Student: A lone tryptophan near the C-terminus marks the binding site on our target, H-NS/stpA-binding protein 2 from Shimwellia. The binder is an antibody Fv, numbered sequentially along each chain.

Target: MLMTVLDYILKFRKINNLESLEKLFDHLNYSLTDSAEIINMYRAADHRRAELVSGGKLFDPGQVPKTIWRFVQ

Starting design: VH: QVQLVQSGAEVKKPGSSVKVSCKASGGSFSNSYFSWVRQAPGQGLEWMGGIIPIYGRANYAQKFQGRVTITADESTSTAYMELSSLRSEDTAVYYCARAEYIGFSFFGLESSSDFIWGQGTTVTVSS VL: QSALTQPASVSASPGQSITISCTGTSSNIGAFFYVSWYQQHPGKAPKLLIFDDDDRASGVSHRFSGSKSGNTASLTISGLQAEDEADYYCSSYDDYKGYVFGTGTKVTVL

The two are predicted to dock like this:
Amino acid sequence: MLMTVLDYILKFRKINNLESLEKLFDHLNYSLTDSAEIINMYRAADHRRAELVSGGKLFDPGQVPKTIWRFVQ
Amino acid sequence: QVQLVQSGAEVKKPGSSVKVSCKASGGSFSNSYFSWVRQAPGQGLEWMGGIIPIYGRANYAQKFQGRVTITADESTSTAYMELSSLRSEDTAVYYCARAEYIGFSFFGLESSSDFIWGQGTTVTVSS
Amino acid sequence: QSALTQPASVSASPGQSITISCTGTSSNIGAFFYVSWYQQHPGKAPKLLIFDDDDRASGVSHRFSGSKSGNTASLTISGLQAEDEADYYCSSYDDYKGYVFGTGTKVTVL
């Protein structure tokens, strides 16, 4: 079954710092083969990056303040 | 400013393939998401797929999976869409569209003041 | 394929306001993905009007505004002018289908 963006956000929420997040991201980027699932993973990774740069605050999907997105790289 | 120039109109026979090019100028080709959208005469917009050139990753609408291939050539700043096994129903204008992709952020599409479309390429499939 | 649902046509007189609905599902608009709106005049490529649900693209008149609630996004055109006569499309990301476009709305200025 294809994992959704939310499924990947919950997976990434088990990680509490950017270094560990980027390691899991790199692993998934290498190991996943379904292009739709990879895109869902990319969106979720960006969401978790936004949470971590905001001091670990959790945001519902689509509720990250627009100003935060300019600091996610 | 980014500009997208597509290849010229094509007339094709059923069963053949067409490859449409989309050359980007002004801006970073690699940090882009290129989307391909078609429009049959009198019909709406239909997303076909897209590609992120820096990763070489393409995704496709289910309807076109297996018939469409989307690629990018960084050395020429050109995105391509190839549609095979053409039928008369594939007669349409094919557009490329570009949005900025910032690193690992997919939200380049979100910041769409730079989101632009090519002029379109008419593909006619007839016997 | 599976499209976001829009009314096929809307018409009004110059100076009036219209609203175009765009209804999706829990896998796209209902999953909180951002909605964009495009204007297309005959024979022309689509032009971005609204992104991120309610932000106007550069150079777009303040007569155009966007909003979203639940599974439905809306484009409002106030002070309708003859040049607003065009086709209008919404779009969103979908968890399963990638990008999806709305079915399109023809706006006629009477």

Tutor: The structures and outcomes here are all computed, not measured. Each round mutates the parent, the best design so far. We'll label binder residues heavy-chain or light-chain; all other numbered residues are the target's.

Student: How does light-chain F32I affect recognition? The phenylalanine rests against the target's Pro61 and Gly62.

Tutor: Predicted recognition suffers, so the parent stays. The variant cannot be placed reliably on the target, leaving no contacts to explain why.

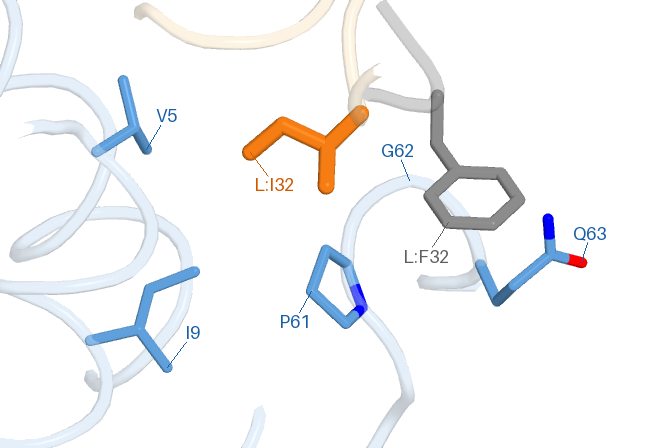
Light-chain F32I near Val5, Pro61 and Gly62, with the old side chain gray, the new one orange and target residues blue. Throughout, dashed lines are the polar contacts of just the one model drawn; the text follows the consensus of the predictions, so the two can differ.

Student: Rate heavy-chain R57G/E110R with light-chain D95E. The arginine hydrogen-bonds to Asn29's backbone and touches Ile38, and the glutamate lies against Trp69. The aspartate touches Thr4, hydrogen-bonds to Val5's backbone and bonds to Asn40 through its own backbone.

Tutor: Harmful to predicted binding, most likely. Again there is no dependable model of the complex, and the mutations cannot be judged separately.

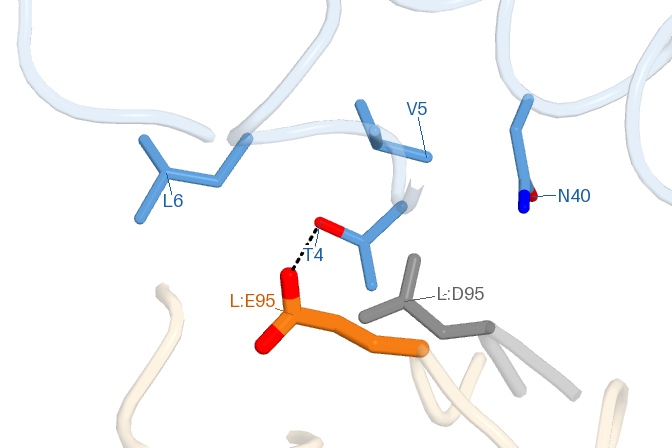
Light-chain D95E beside target Thr4, Val5 and Asn40.

Student: Is heavy-chain I52F/N59V/S105T predicted to bind less well than the parent? The isoleucine meets Tyr42, the asparagine meets Ser35 and Ile39, and the serine's backbone hydrogen-bonds to Asp46.

Tutor: No, it is predicted to bind far better and becomes the parent. In CDR-H2, the phenylalanine keeps Tyr42 and the valine adds Ile38. In CDR-H3, the threonine meets Trp69. Heavy-chain Trp47 also gains Ile39, and heavy-chain Glu110 forms a salt bridge with Arg43. Nonpolar side chains plausibly suit this hydrophobic helix face, though no single mutation can take the credit.

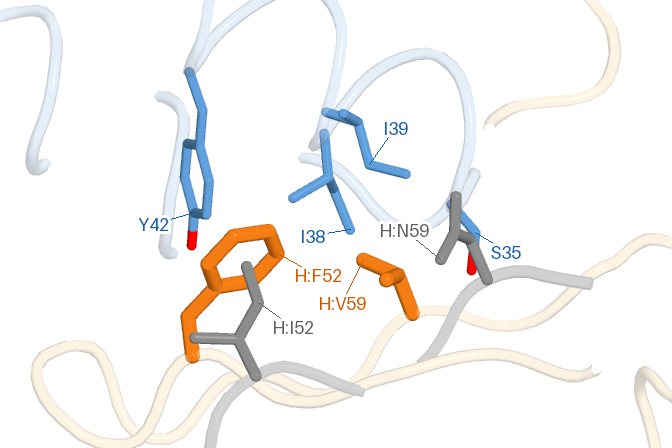
Heavy-chain N59V and I52F with target Ser35, Ile38, Ile39 and Tyr42.

Student: Is heavy-chain Y55A/F106Y with light-chain D95E worth pursuing? The tyrosine contacts Phe25 and Tyr42. The phenylalanine contacts Tyr42 and Arg43, its backbone bonding to Asp46. The aspartate still holds Thr4, Val5 and Asn40.

Tutor: No, modelled binding is worse. The alanine bonds to Asn29 through its backbone but loses Phe25, and the new tyrosine only grazes Asp46 and Arg49. The glutamate preserves the aspartate's hydrogen bonds, so lost heavy-chain packing seems the likelier cause.

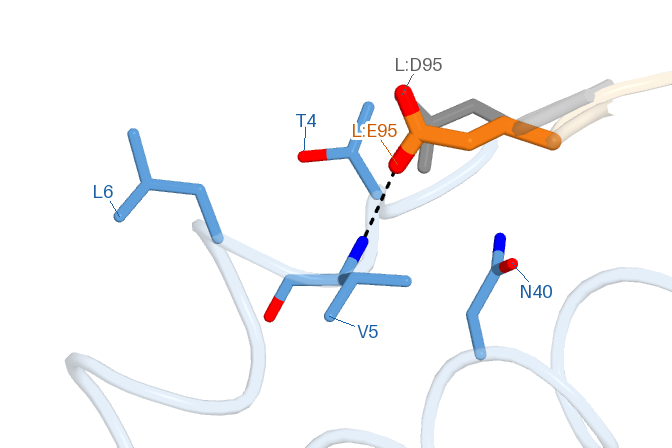
Light-chain D95E among target Thr4, Val5, Leu6 and Asn40.

Student: What happens to recognition with heavy-chain G103D/F104L and light-chain D52N? The glycine brushes Trp69 and Val72, the phenylalanine touches Gln73, and the light-chain aspartate forms a salt bridge with Lys66.

Tutor: Recognition is predicted to suffer. The new aspartate only brushes Trp69, while the leucine and asparagine make no lasting contact. A neutral amide cannot replace the charge pairing with Lys66, which may explain part of the loss.

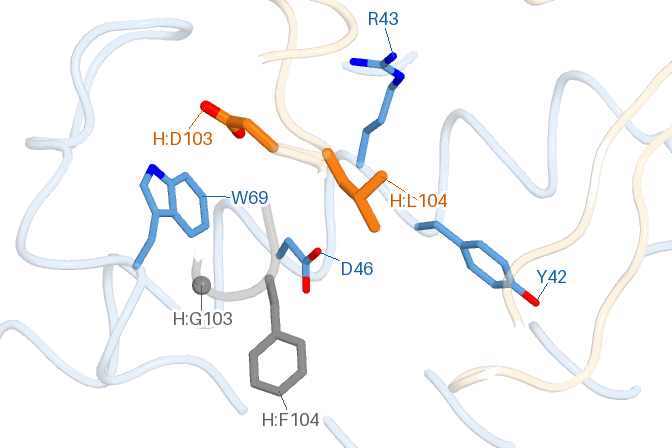
Heavy-chain G103D/F104L near target Asp46 and Trp69, with the old binder laid onto the new pose.

Student: How would you rate heavy-chain Y55W/F107W with light-chain D95Y? The tyrosine lies against Phe25 and Tyr42, the phenylalanine against Trp69, and the aspartate bonds to Val5 and Asn40.

Tutor: Most likely very harmful, by the predictions. The binder shifts, and heavy-chain Trp107 sits by Arg43, Pro61 and Gly62. Light-chain Tyr95 keeps only Thr4, and the salt bridge to Arg43 disappears. The combined bulk may not fit the parent's arrangement.

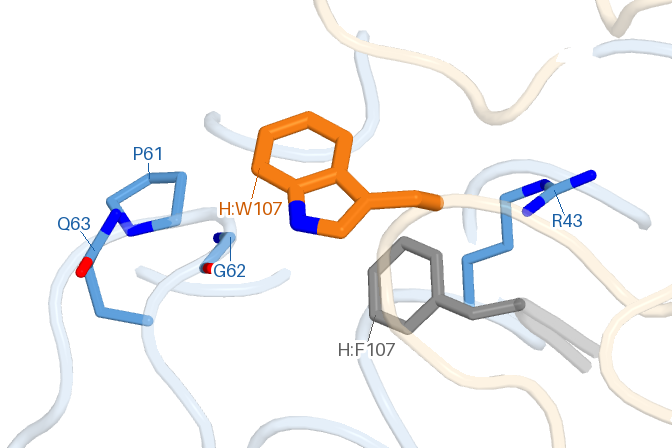
Heavy-chain F107W near target Arg43, Pro61 and Gly62, with the old binder laid onto the new pose.

Student: Is heavy-chain F106Y with light-chain F33N/Y99K expected to bind less well? Heavy-chain Phe106 contacts Tyr42, Arg43 and Asp46, light-chain Phe33 contacts Val5 and Arg43, and light-chain Tyr99 covers Ile39.

Tutor: Yes, less well in the model. The new tyrosine moves to Trp69, the asparagine hydrogen-bonds to Arg43 but leaves Val5, and the lysine finds no stable partner. Polar side chains probably cover Val5 and Ile39 less well than the rings do.

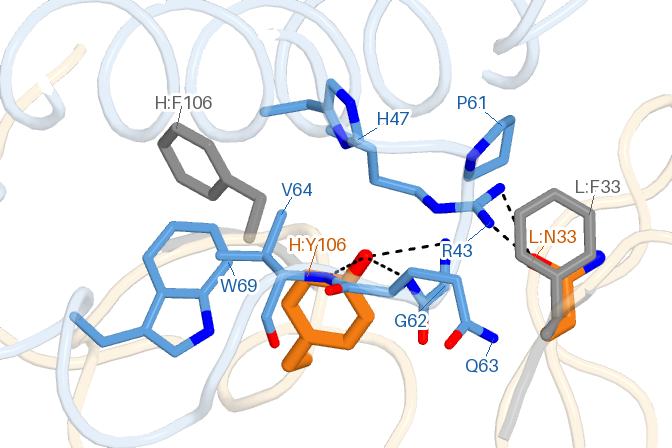
Heavy-chain F106Y and light-chain F33N near target Arg43 and Trp69, with the old binder laid onto the new pose.

Student: Is light-chain D95W alone worth pursuing? It replaces the aspartate that touches Thr4 and bonds to Val5 and Asn40.

Tutor: No, predicted binding is far worse. Tryptophan lies against Thr4 and Val5 without those hydrogen bonds, and light-chain Tyr96 loses Thr4. This spot, at the start of a target helix, probably needs a compact acceptor for an exposed backbone NH, a role an indole cannot fill.

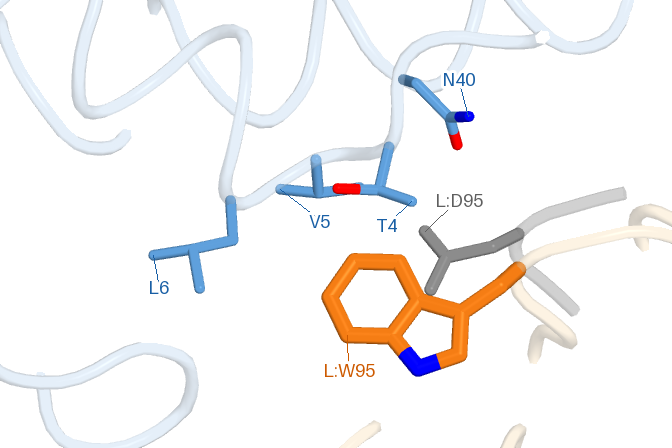
Light-chain D95W beside target Thr4, Val5 and Asn40.

Student: Help me understand how heavy-chain I102Y with light-chain F33T/Y34S affects recognition. The isoleucine grazes Trp69, the phenylalanine contacts Val5 and Arg43, and the light-chain tyrosine hydrogen-bonds to Gly62's backbone.

Tutor: Computed recognition suffers. The threonine bonds to Arg43 but gives up Val5, and neither the serine nor the new tyrosine holds a contact. The shorter light-chain side chains may simply lack the reach.

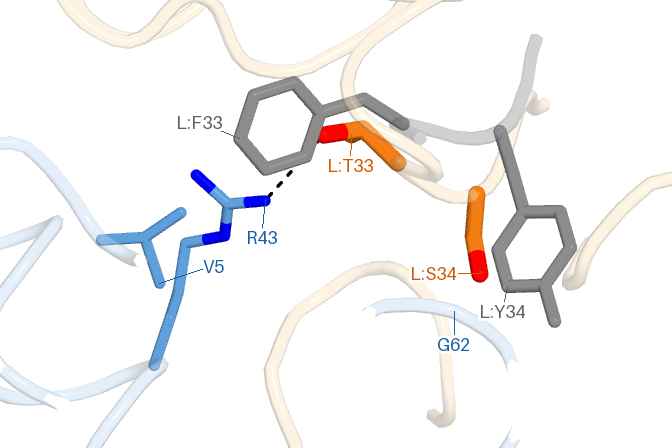
Light-chain F33T/Y34S with target Val5, Arg43 and Gly62.

Student: Rate light-chain F32I on this parent, where the phenylalanine touches Val5, Pro61 and Gly62.

Tutor: Most likely harmful to modelled binding. Isoleucine retains only Pro61, and heavy-chain Phe106 loses its backbone bond to Asp46. The broad ring seems to span this patch better than a branched side chain, which also fits the first round.

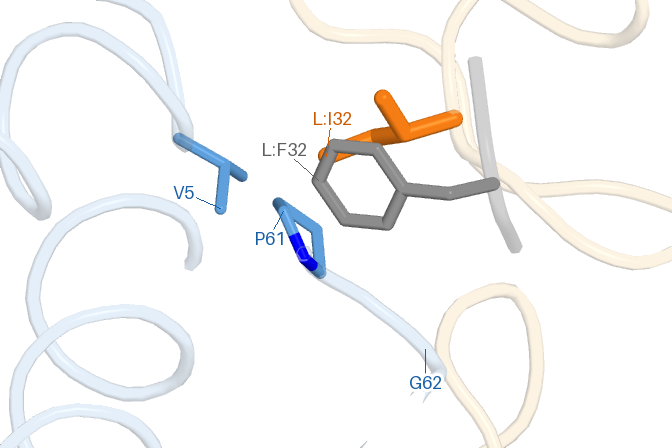
Light-chain F32I with target Val5, Pro61 and Gly62.

Student: Is light-chain Y96H predicted to bind less well than the parent? This CDR-L3 tyrosine rests on Leu2 and Thr4.

Tutor: Yes, it is expected to bind far less well. Histidine only skims Leu2, Thr4 and Ala36, and CDR-H3 loses contacts with Asp46, Trp69 and Gln73. A smaller, more polar ring probably covers the target's N-terminus poorly.

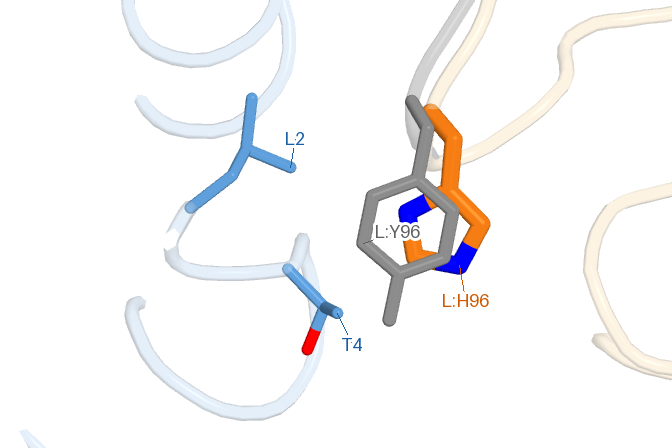
Light-chain Y96H beside target Leu2 and Thr4.

Student: Is heavy-chain E100Q/F104L/T105A worth pursuing? The glutamate has no regular contact, the phenylalanine touches Gln73, and the threonine touches Trp69.

Tutor: Yes, it is predicted to bind better and becomes the parent. Leucine and alanine both settle against Trp69, while heavy-chain Phe107 trades Trp69 for Tyr42. Smaller nonpolar side chains may fit around the indole more easily. However, F104L also appears in an earlier losing round, and none of these mutations is tried alone.

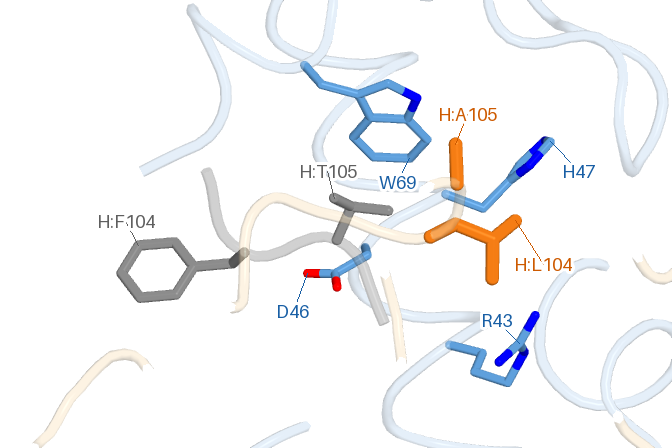
Heavy-chain F104L/T105A near target Asp46 and Trp69, with the old binder laid onto the new pose.

Student: How does recognition respond to heavy-chain Y101N/G103A with light-chain D95R? The tyrosine has no lasting contact, the glycine brushes Asp46 and Trp69, and the aspartate holds Thr4, Val5 and Asn40.

Tutor: Predicted recognition suffers greatly. The binder shifts, the asparagine stays unengaged, the alanine grazes Asp46, and the arginine scarcely reaches Asn40. Contacts form at Lys66, but some packing on Val5 and Ile39 goes. Arginine cannot accept a backbone NH's hydrogen bond, which plausibly contributes.

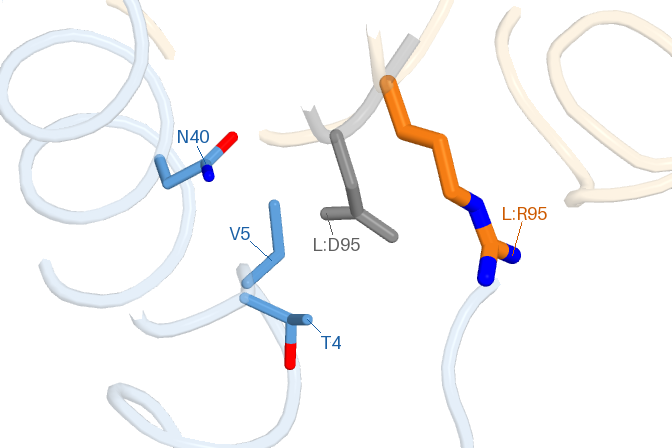
Light-chain D95R with target Thr4, Val5 and Asn40.

Student: Rate heavy-chain V59W/L104Y/F107E. The valine contacts Ser35, Ile38 and Ile39, the leucine Trp69, and the phenylalanine Ile39, Tyr42 and Arg43.

Tutor: Very harmful to predicted binding, most likely. The tryptophan misses Ile38, the tyrosine meets Asp46 and Trp69, and the glutamate leaves the helix face for Trp69. Heavy-chain Trp47 and Phe52 lose their packing too. Added bulk and charge probably disrupt the fit around Ile39 and Tyr42.

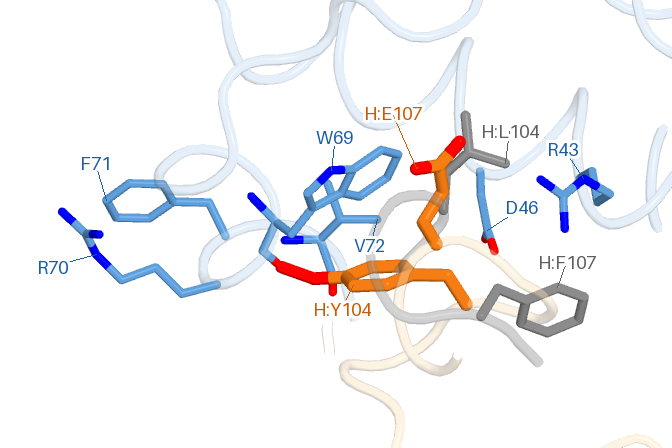
Heavy-chain L104Y/F107E near target Arg43, Asp46 and Trp69, with the old binder laid onto the new pose.

Student: Would heavy-chain Y55R/A58S with light-chain Y96W be expected to bind less well? Heavy-chain Tyr55 contacts Phe25, Tyr42 and Asn29, the alanine grazes Ser35, and light-chain Tyr96 touches Thr4.

Tutor: Yes, far less well in the model. Those contacts persist and the tryptophan adds Leu2, but heavy-chain Phe107 loses Tyr42. The new arginine also sits near the target's Arg49, so charge repulsion is a possible cause.

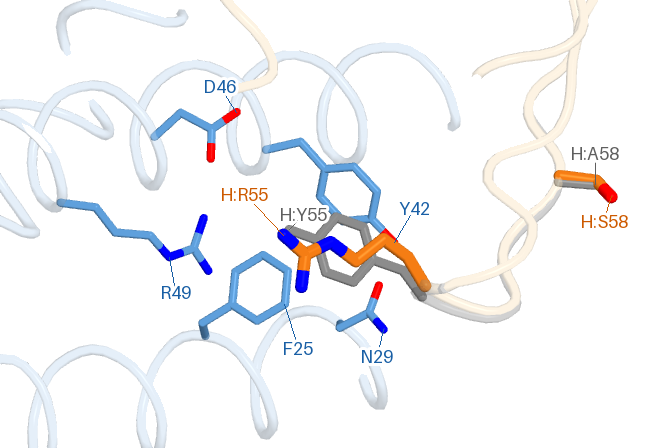
Heavy-chain Y55R/A58S with target Phe25, Asn29, Tyr42 and Arg49.

Student: Is light-chain Y34H worth pursuing? This CDR-L1 tyrosine hydrogen-bonds to Gly62's backbone.

Tutor: Yes, computed binding is better, and the mutation is kept. Histidine also bonds to Gly62's backbone, so the contacts don't explain the gain.

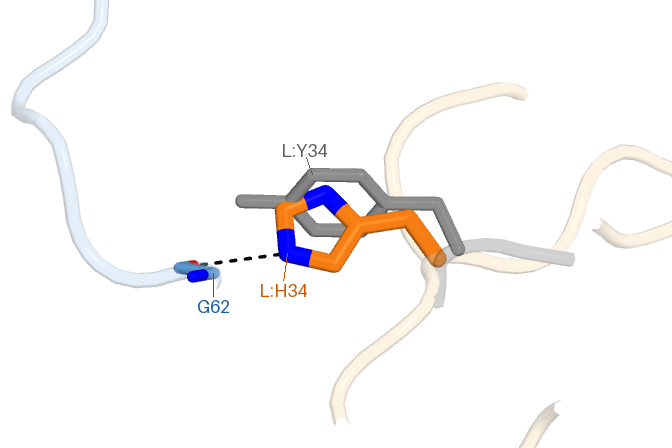
Light-chain Y34H beside target Gly62.

Student: Which design comes out best overall?

Tutor: That one. Relative to the start it carries heavy-chain I52F/N59V/E100Q/F104L/S105A and light-chain Y34H. It is predicted to bind far better, with a confidently modelled interface.

Final design: VH: QVQLVQSGAEVKKPGSSVKVSCKASGGSFSNSYFSWVRQAPGQGLEWMGGIFPIYGRAVYAQKFQGRVTITADESTSTAYMELSSLRSEDTAVYYCARAQYIGLAFFGLESSSDFIWGQGTTVTVSS VL: QSALTQPASVSASPGQSITISCTGTSSNIGAFFHVSWYQQHPGKAPKLLIFDDDDRASGVSHRFSGSKSGNTASLTISGLQAEDEADYYCSSYDDYKGYVFGTGTKVTVL

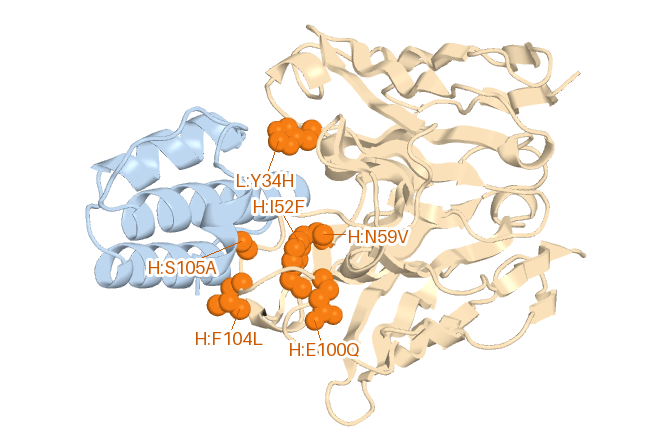
The whole final complex, with the target pale blue, the binder pale orange and side chains that differ from the start as orange spheres.

Student: So what does this target want from a binder?

Tutor: The predictions favor nonpolar cover over Phe25, Ile38, Ile39 and Tyr42, supplied by heavy-chain Trp47, Phe52, Tyr55 and Val59 and light-chain Tyr93 and Tyr99, with heavy-chain Arg57 bonding to nearby backbone. Near Trp69, they favor a combination that includes the smaller heavy-chain Leu104 and Ala105.

They also favor aromatic rings at light-chain Phe32, Phe33 and Tyr96, which together cover Leu2, Val5 and Pro61. The preferred polar partners are light-chain Asp95 for Val5's backbone, light-chain His34 for Gly62's backbone, and light-chain Asp52 and Asp55 for Lys66.

Single mutations argue against tryptophan at light-chain 95, histidine at light-chain 96 and isoleucine at light-chain 32. Less directly, the combined rounds suggest avoiding positive charge near Arg49, and excess bulk or new charges against Ile39 and Tyr42.